# Side-Chain Changes in a Minibinder for RimP

The target is ribosome maturation factor RimP from Mycoplasmatota, a protein that helps bacteria assemble the small ribosomal subunit. The site combines a beta strand, a neighbouring helix, several loops and the end of the target chain. The binder, a 63-residue miniprotein, faces it with a helix and a small sheet.

Target sequence: MFNEELLKQQFPSILSAKITNDEVFGKTLSVTVDTRDLSEVEKISKQLSLYLESQQWFGDDFALEVLSKGTDLTVTFDNIDQYIDKYLDIKLLKSFDGLNELIAKLISIEDDFINLEWNQKGRIRKIKIDKSNISEISEYIKF

Starting binder sequence: MSRRERLVKRALEIVEELERYFPDEPSTLKIEDDEKDGKYIFTYNVKGNIIVAIFNKPKRKNQ

All structures and outcomes here are computed rather than measured, and real binding may differ. Each round alters the binder and compares the variant with the working design, meaning the best one so far.

## Round 1: Lys39Tyr

Rate Lys39Tyr: does it help, hurt or make no difference?

Prediction: It hurts.

Lys39, on the binder's second strand, forms a salt bridge with target Glu53. With tyrosine there, the model cannot place the binder with confidence. Losing the charge pair is a plausible cause, and lysine stays.

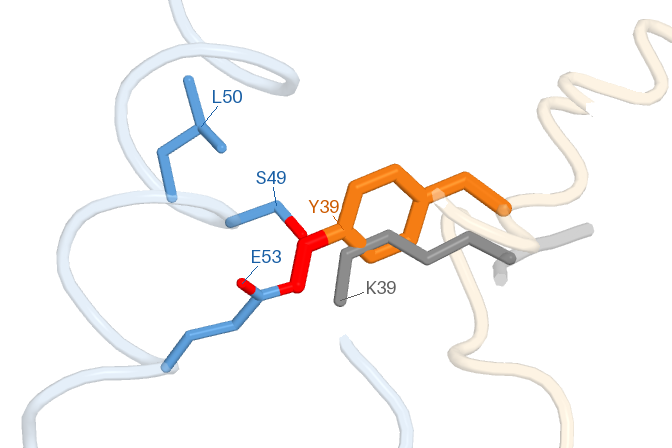
Lys39Tyr beside target Ser49, Leu50 and Glu53, with the old side chain gray, the new one orange and target residues blue. Each close-up shows one of several predicted models, with close polar atoms joined by dashes; the text follows the consensus of the predictions, so the two can differ.

## Round 2: Arg20Lys

In the computational model, does Arg20Lys tighten or loosen the complex?

Prediction: Neither; the modelled complex holds about as well.

Position 20 lies on the binder's helix, where neither arginine nor lysine makes a lasting contact with the target. Exchanging these positive side chains seems to matter little, so arginine remains.

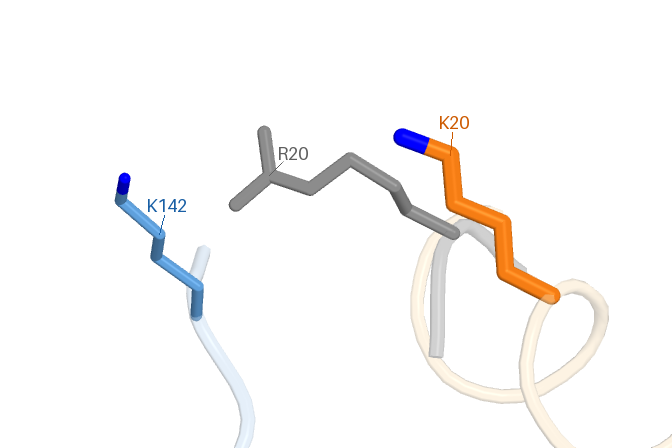
Arg20Lys shown with target Lys142.

## Round 3: Ile54Ala

Would one expect the Ile54Ala variant to bind less well than the working design?

Prediction: Yes, weaker binding is expected.

Ile54, on the binder's third strand, pairs its backbone with target Leu64 while resting against that residue, Ser45 and Ser49. The alanine variant has no reliable bound arrangement, perhaps because a methyl group is too small to support the pairing. Isoleucine is kept.

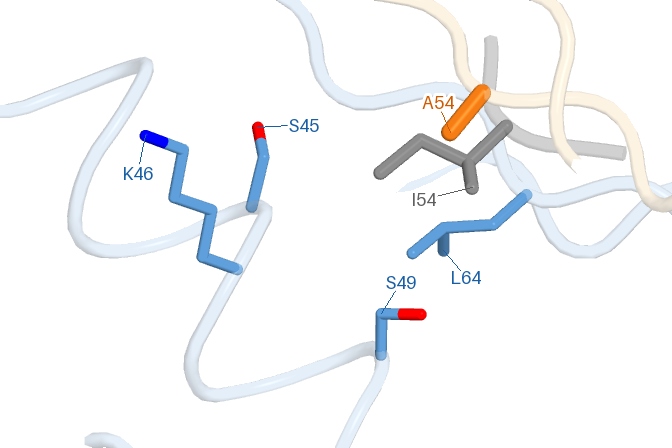
Ile54Ala among target Ser45, Lys46, Ser49 and Leu64.

## Round 4: Gly48Tyr

Is predicted binding gained or reduced with Gly48Tyr?

Prediction: Neither; it is about the same.

Gly48, in a binder loop, only grazes target Arg36 and Ser68. Tyrosine leans on that arginine, and there is a backbone hydrogen bond to the serine. The added contacts bring no clear benefit, so glycine stays.

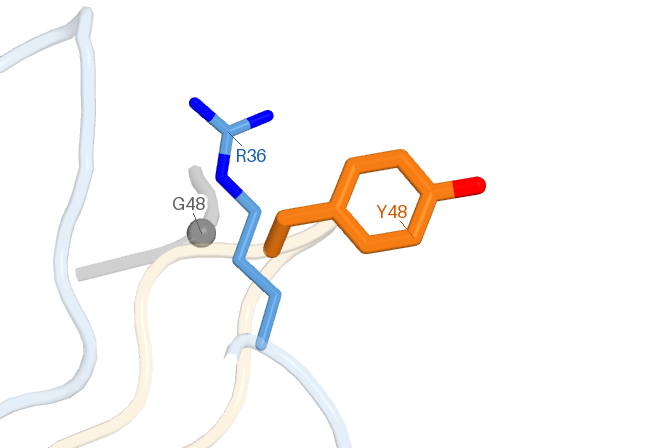
Gly48Tyr next to target Arg36.

## Round 5: Ile50Pro

How does Ile50Pro rate: helpful, harmful or neutral?

Prediction: Harmful.

Ile50, on the binder's third strand, nestles against target Leu38, Val41 and Ser68 and pairs its backbone with the serine's. Proline leaves the binder's placement uncertain. It lacks an amide hydrogen and fits poorly in strands, so it probably disrupts the pairing. The change is dropped.

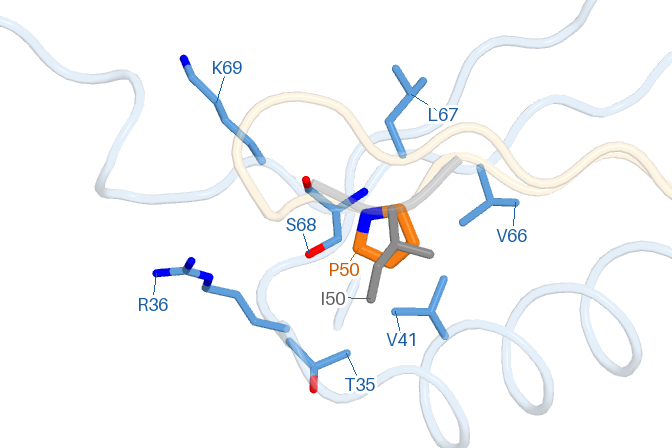
Ile50Pro laid onto the earlier design's pose, with target residues including Arg36, Val41, Val66, Leu67 and Ser68.

## Round 6: Asp37Arg

Does Asp37Arg tighten or loosen the modelled complex?

Prediction: It tightens the complex.

Asp37, in a binder loop, has no consistent partner on the target. Arginine reaches the target's helix, forming a salt bridge with Glu53 and both packing against and hydrogen bonding to Ser49, including its backbone. A long, positive side chain likely suits this acidic spot better than a short, negative one. Arg37 joins the working design.

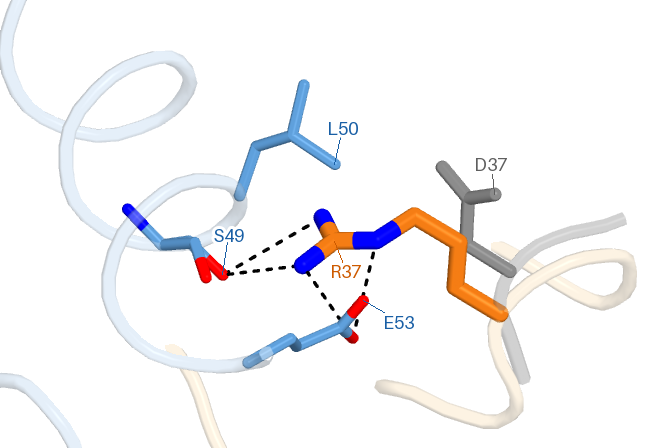
Asp37Arg with target Ser49, Leu50 and Glu53.

## Round 7: Glu17Arg/Asn49Phe

Would one anticipate weaker binding from Glu17Arg/Asn49Phe?

Prediction: No; one would anticipate better binding.

On the binder's helix, Glu17 lies against target Phe143, whereas Arg17 touches and hydrogen bonds to target Ser138. On the third strand, Asn49 merely brushes target Arg36, Ser68, Gly70 and Thr71, while phenylalanine's broad ring settles against all but the serine.

The binder also shifts. Its Tyr21, Phe22 and Ile50 gain contacts with target Leu73, Phe143 and Arg36, respectively, while its Ile14 leaves target Phe143. Either change could be responsible for the gain, and both are carried forward.

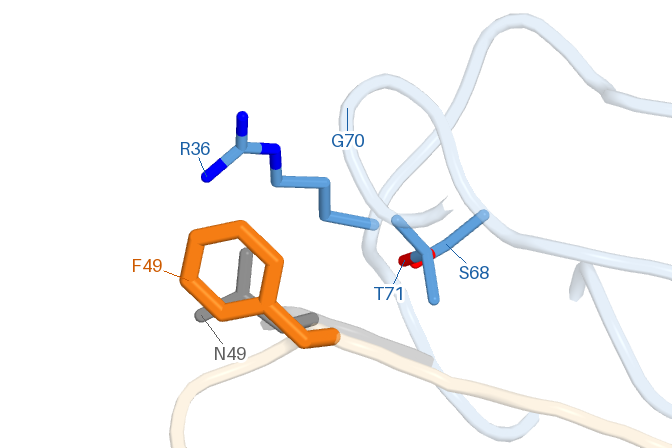
Asn49Phe with target Arg36, Ser68, Gly70 and Thr71.

## Round 8: Asn56Leu

Does computed binding rise or fall with Asn56Leu?

Prediction: It falls.

Asn56, on the binder's third strand, hydrogen bonds to the backbone of target Asp60. Leucine touches that residue, but its side chain cannot make the bond, which may explain the decline. Binder Arg37 also loses its polar links to target Ser49 and Glu53. Asparagine stays.

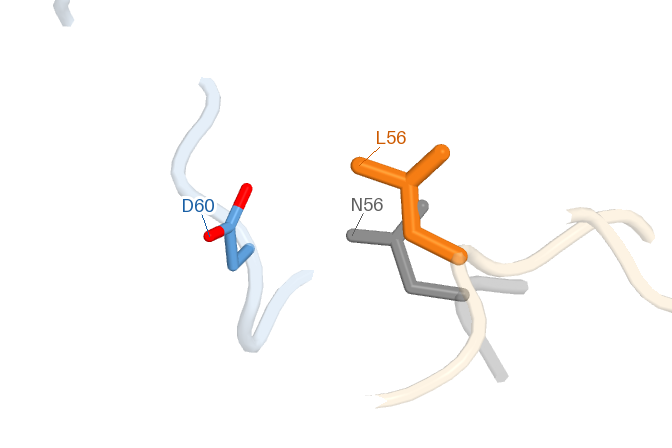
Asn56Leu beside target Asp60.

## Round 9: Arg10Thr/Val52Lys

Rate Arg10Thr/Val52Lys: does the pair help, hurt or do neither?

Prediction: It hurts.

On the binder's helix, Arg10 gives up its current salt bridge with target Glu65, and threonine rests on target Val24 and Phe25. On the third strand, Val52 touches target Ser45 and pairs with the backbone of target Val66. Lysine keeps both contacts and extends to target Val41 and Glu42, but binder Lys30 loses its salt bridge to that glutamate. The lost charge pairs may matter, though the two changes cannot be judged separately. Neither is kept.

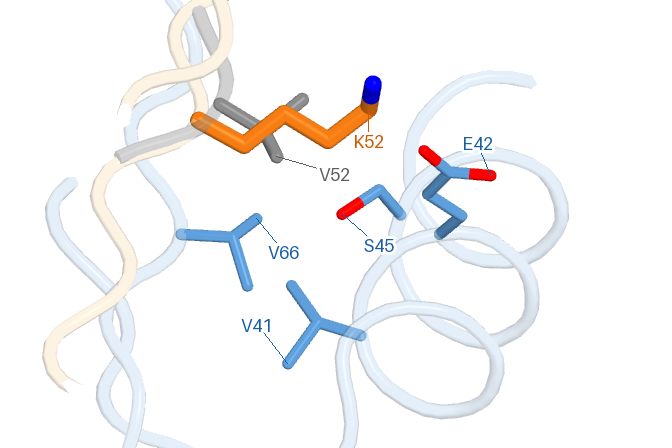
Val52Lys among target Val41, Glu42, Ser45 and Val66.

## Round 10: Val52Leu

In the model, is the complex tighter or looser with Val52Leu?

Prediction: It is looser.

Leucine preserves valine's contacts and, like lysine, reaches target Val41 and Glu42. The binder's helix gains some contacts, but its Phe49 loses target Arg36 and Thr71, and its Ile50 loses a backbone hydrogen bond to that threonine. A longer side chain may nudge the strand out of its best fit. Valine remains.

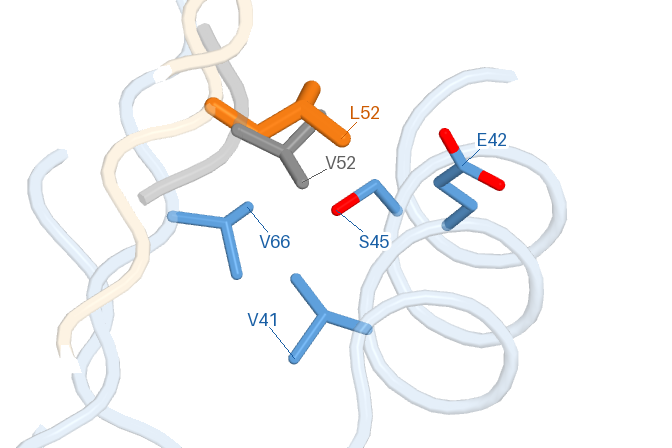
Val52Leu with target Val41, Glu42, Ser45 and Val66.

## Round 11: Ile54Tyr/Lys59Asn

Should one expect Ile54Tyr/Lys59Asn to bind less well than the working design?

Prediction: No, comparable binding is expected.

Tyrosine retains isoleucine's contacts with target Ser45, Ser49 and Leu64, backbone pairing included. In a binder loop, Lys59Asn removes a salt bridge to target Asp60. Alongside the alanine result, this suggests that position 54 needs bulk more than one exact shape, although the two changes could offset each other. Neither is adopted.

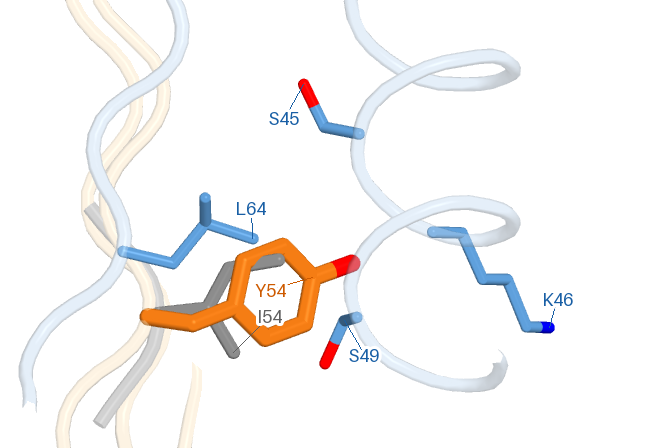
Ile54Tyr among target Ser45, Lys46, Ser49 and Leu64.

## Round 12: Ala11Phe

Is predicted binding gained or reduced with Ala11Phe?

Prediction: Gained, by a large margin.

Ala11, on the binder's helix, makes no sustained target contact. Phenylalanine meets target Phe25, as does binder Leu7, while binder Arg10 engages target Asp22 and Val24. Burying the target's ring in a hydrophobic cluster probably drives the gain, which comes even though binder Arg37 loses its bonds to target Ser49 and Glu53. Phe11 enters the working design.

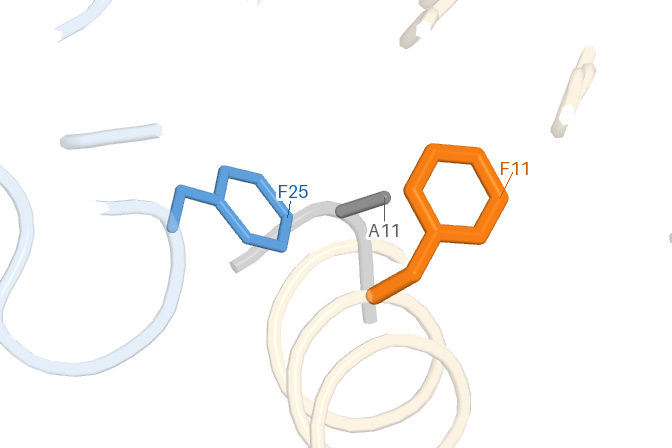
Ala11Phe beside target Phe25.

## Round 13: Thr28Arg/Gly48Gln

Is Thr28Arg/Gly48Gln helpful, harmful or neutral?

Prediction: Neutral.

Position 28, on the binder's first strand, touches target Leu38 as either threonine or arginine. At loop position 48, glutamine trades glycine's backbone hydrogen bond to target Ser68 for contact with target Arg36, and binder Phe49 slips off target Gly70. These exchanges may roughly balance, and the working design stands.

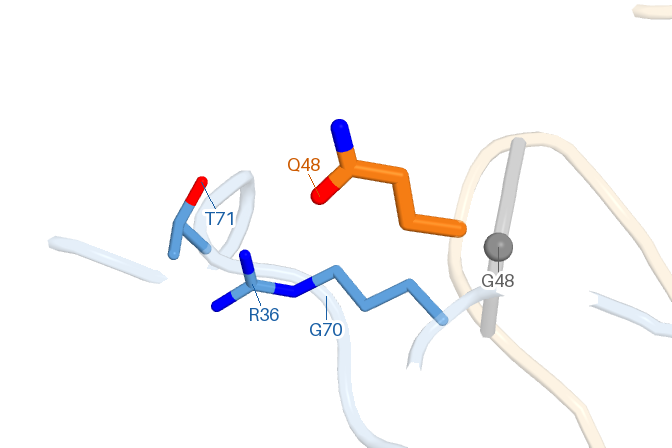
Gly48Gln with target Arg36, Gly70 and Thr71.

## Round 14: Ile51Phe

Does the computed complex tighten or loosen with Ile51Phe?

Prediction: Neither; it holds about equally well.

Ile51, on the binder's third strand, sits against target Leu67 and Phe143. Phenylalanine keeps the first but exchanges the second for target Glu65, while binder Phe49 gains target Phe143 and loses Gly70. Hydrophobic contact seems redistributed without improving, so isoleucine stays.

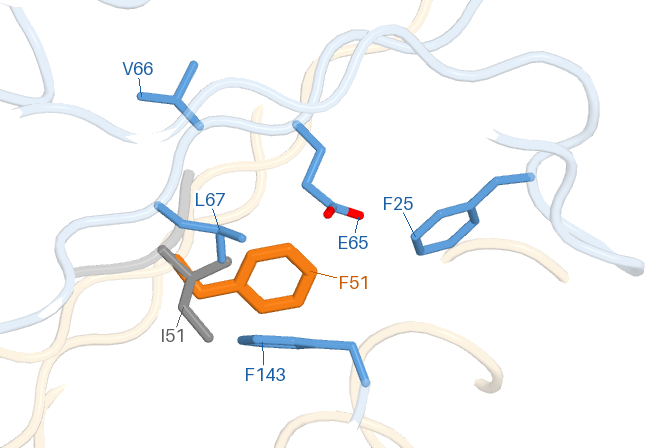
Ile51Phe among target Phe25, Glu65, Val66, Leu67 and Phe143.

## Round 15: Asn56Glu

Would one anticipate weaker binding from Asn56Glu?

Prediction: Yes, far weaker binding is anticipated.

Glutamate gives up asparagine's hydrogen bond to the backbone of target Asp60 and brings a negative charge close to that aspartate. Repulsion likely compounds the missing bond. Farther away, binder Phe11 and Ile14 both lose hold of target Phe25. Asparagine is retained.

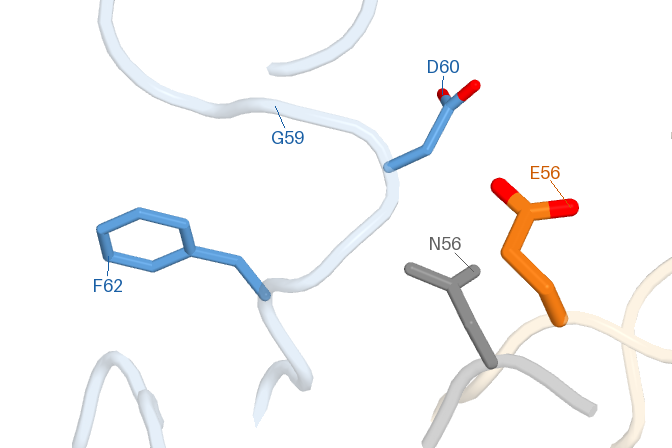
Asn56Glu with target Gly59, Asp60 and Phe62.

## Round 16: Asn45Glu

Is modelled binding gained or reduced with Asn45Glu?

Prediction: Neither; it is essentially unchanged.

On the binder's second strand, asparagine and glutamate both lie against target Leu38. This contact appears indifferent to the added charge, and the change is not taken up.

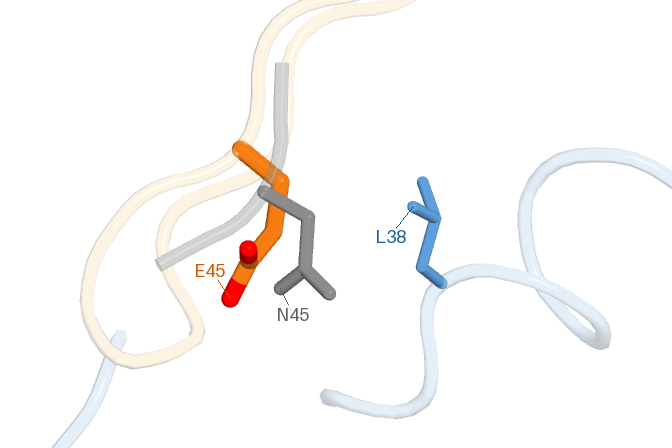
Asn45Glu next to target Leu38.

## The final design: Ala11Phe/Glu17Arg/Asp37Arg/Asn49Phe

The best design overall is the one from round 12, which is predicted to bind far better than the start and has a confidently modelled interface.

Final binder sequence: MSRRERLVKRFLEIVERLERYFPDEPSTLKIEDDEKRGKYIFTYNVKGFIIVAIFNKPKRKNQ

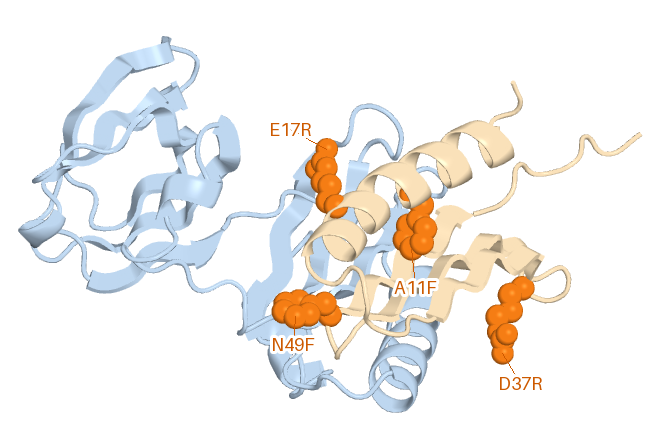
The whole final complex, with the target pale blue, the binder pale orange and the side chains that differ from the start as orange spheres.

## What RimP wants from a binder

The predictions favor a binder strand whose positions 50, 52 and 54 pair with the backbones of target Ser68, Val66 and Leu64. Among the residues tried, they prefer isoleucine at 50, compact valine at 52 and a bulky side chain at 54, followed by asparagine at 56 to hydrogen bond with target Asp60.

They also favor hydrophobic cover for the target's aromatic rings. Binder Phe11 brings the largest gain, joining Leu7, Ile14 and Phe55 around target Phe25, while binder Ile14, Leu18 and Ile51 cover target Phe143. Binder Arg17 and Phe49 are favored as a pair, though only the phenylalanine keeps steady contacts in the final model.

Positive side chains appear to suit the target's helix, where binder Lys30 and Lys39 pair with target Glu42 and Glu53. Binder Arg37 helps when introduced, but ends up near the like-charged target Lys46, so its final contribution is uncertain.

The predictions argue against proline at binder position 50, a longer side chain at 52, alanine at 54 and tyrosine in place of Lys39. They also disfavor giving up the hydrogen bond at 56, above all for a negative charge beside target Asp60.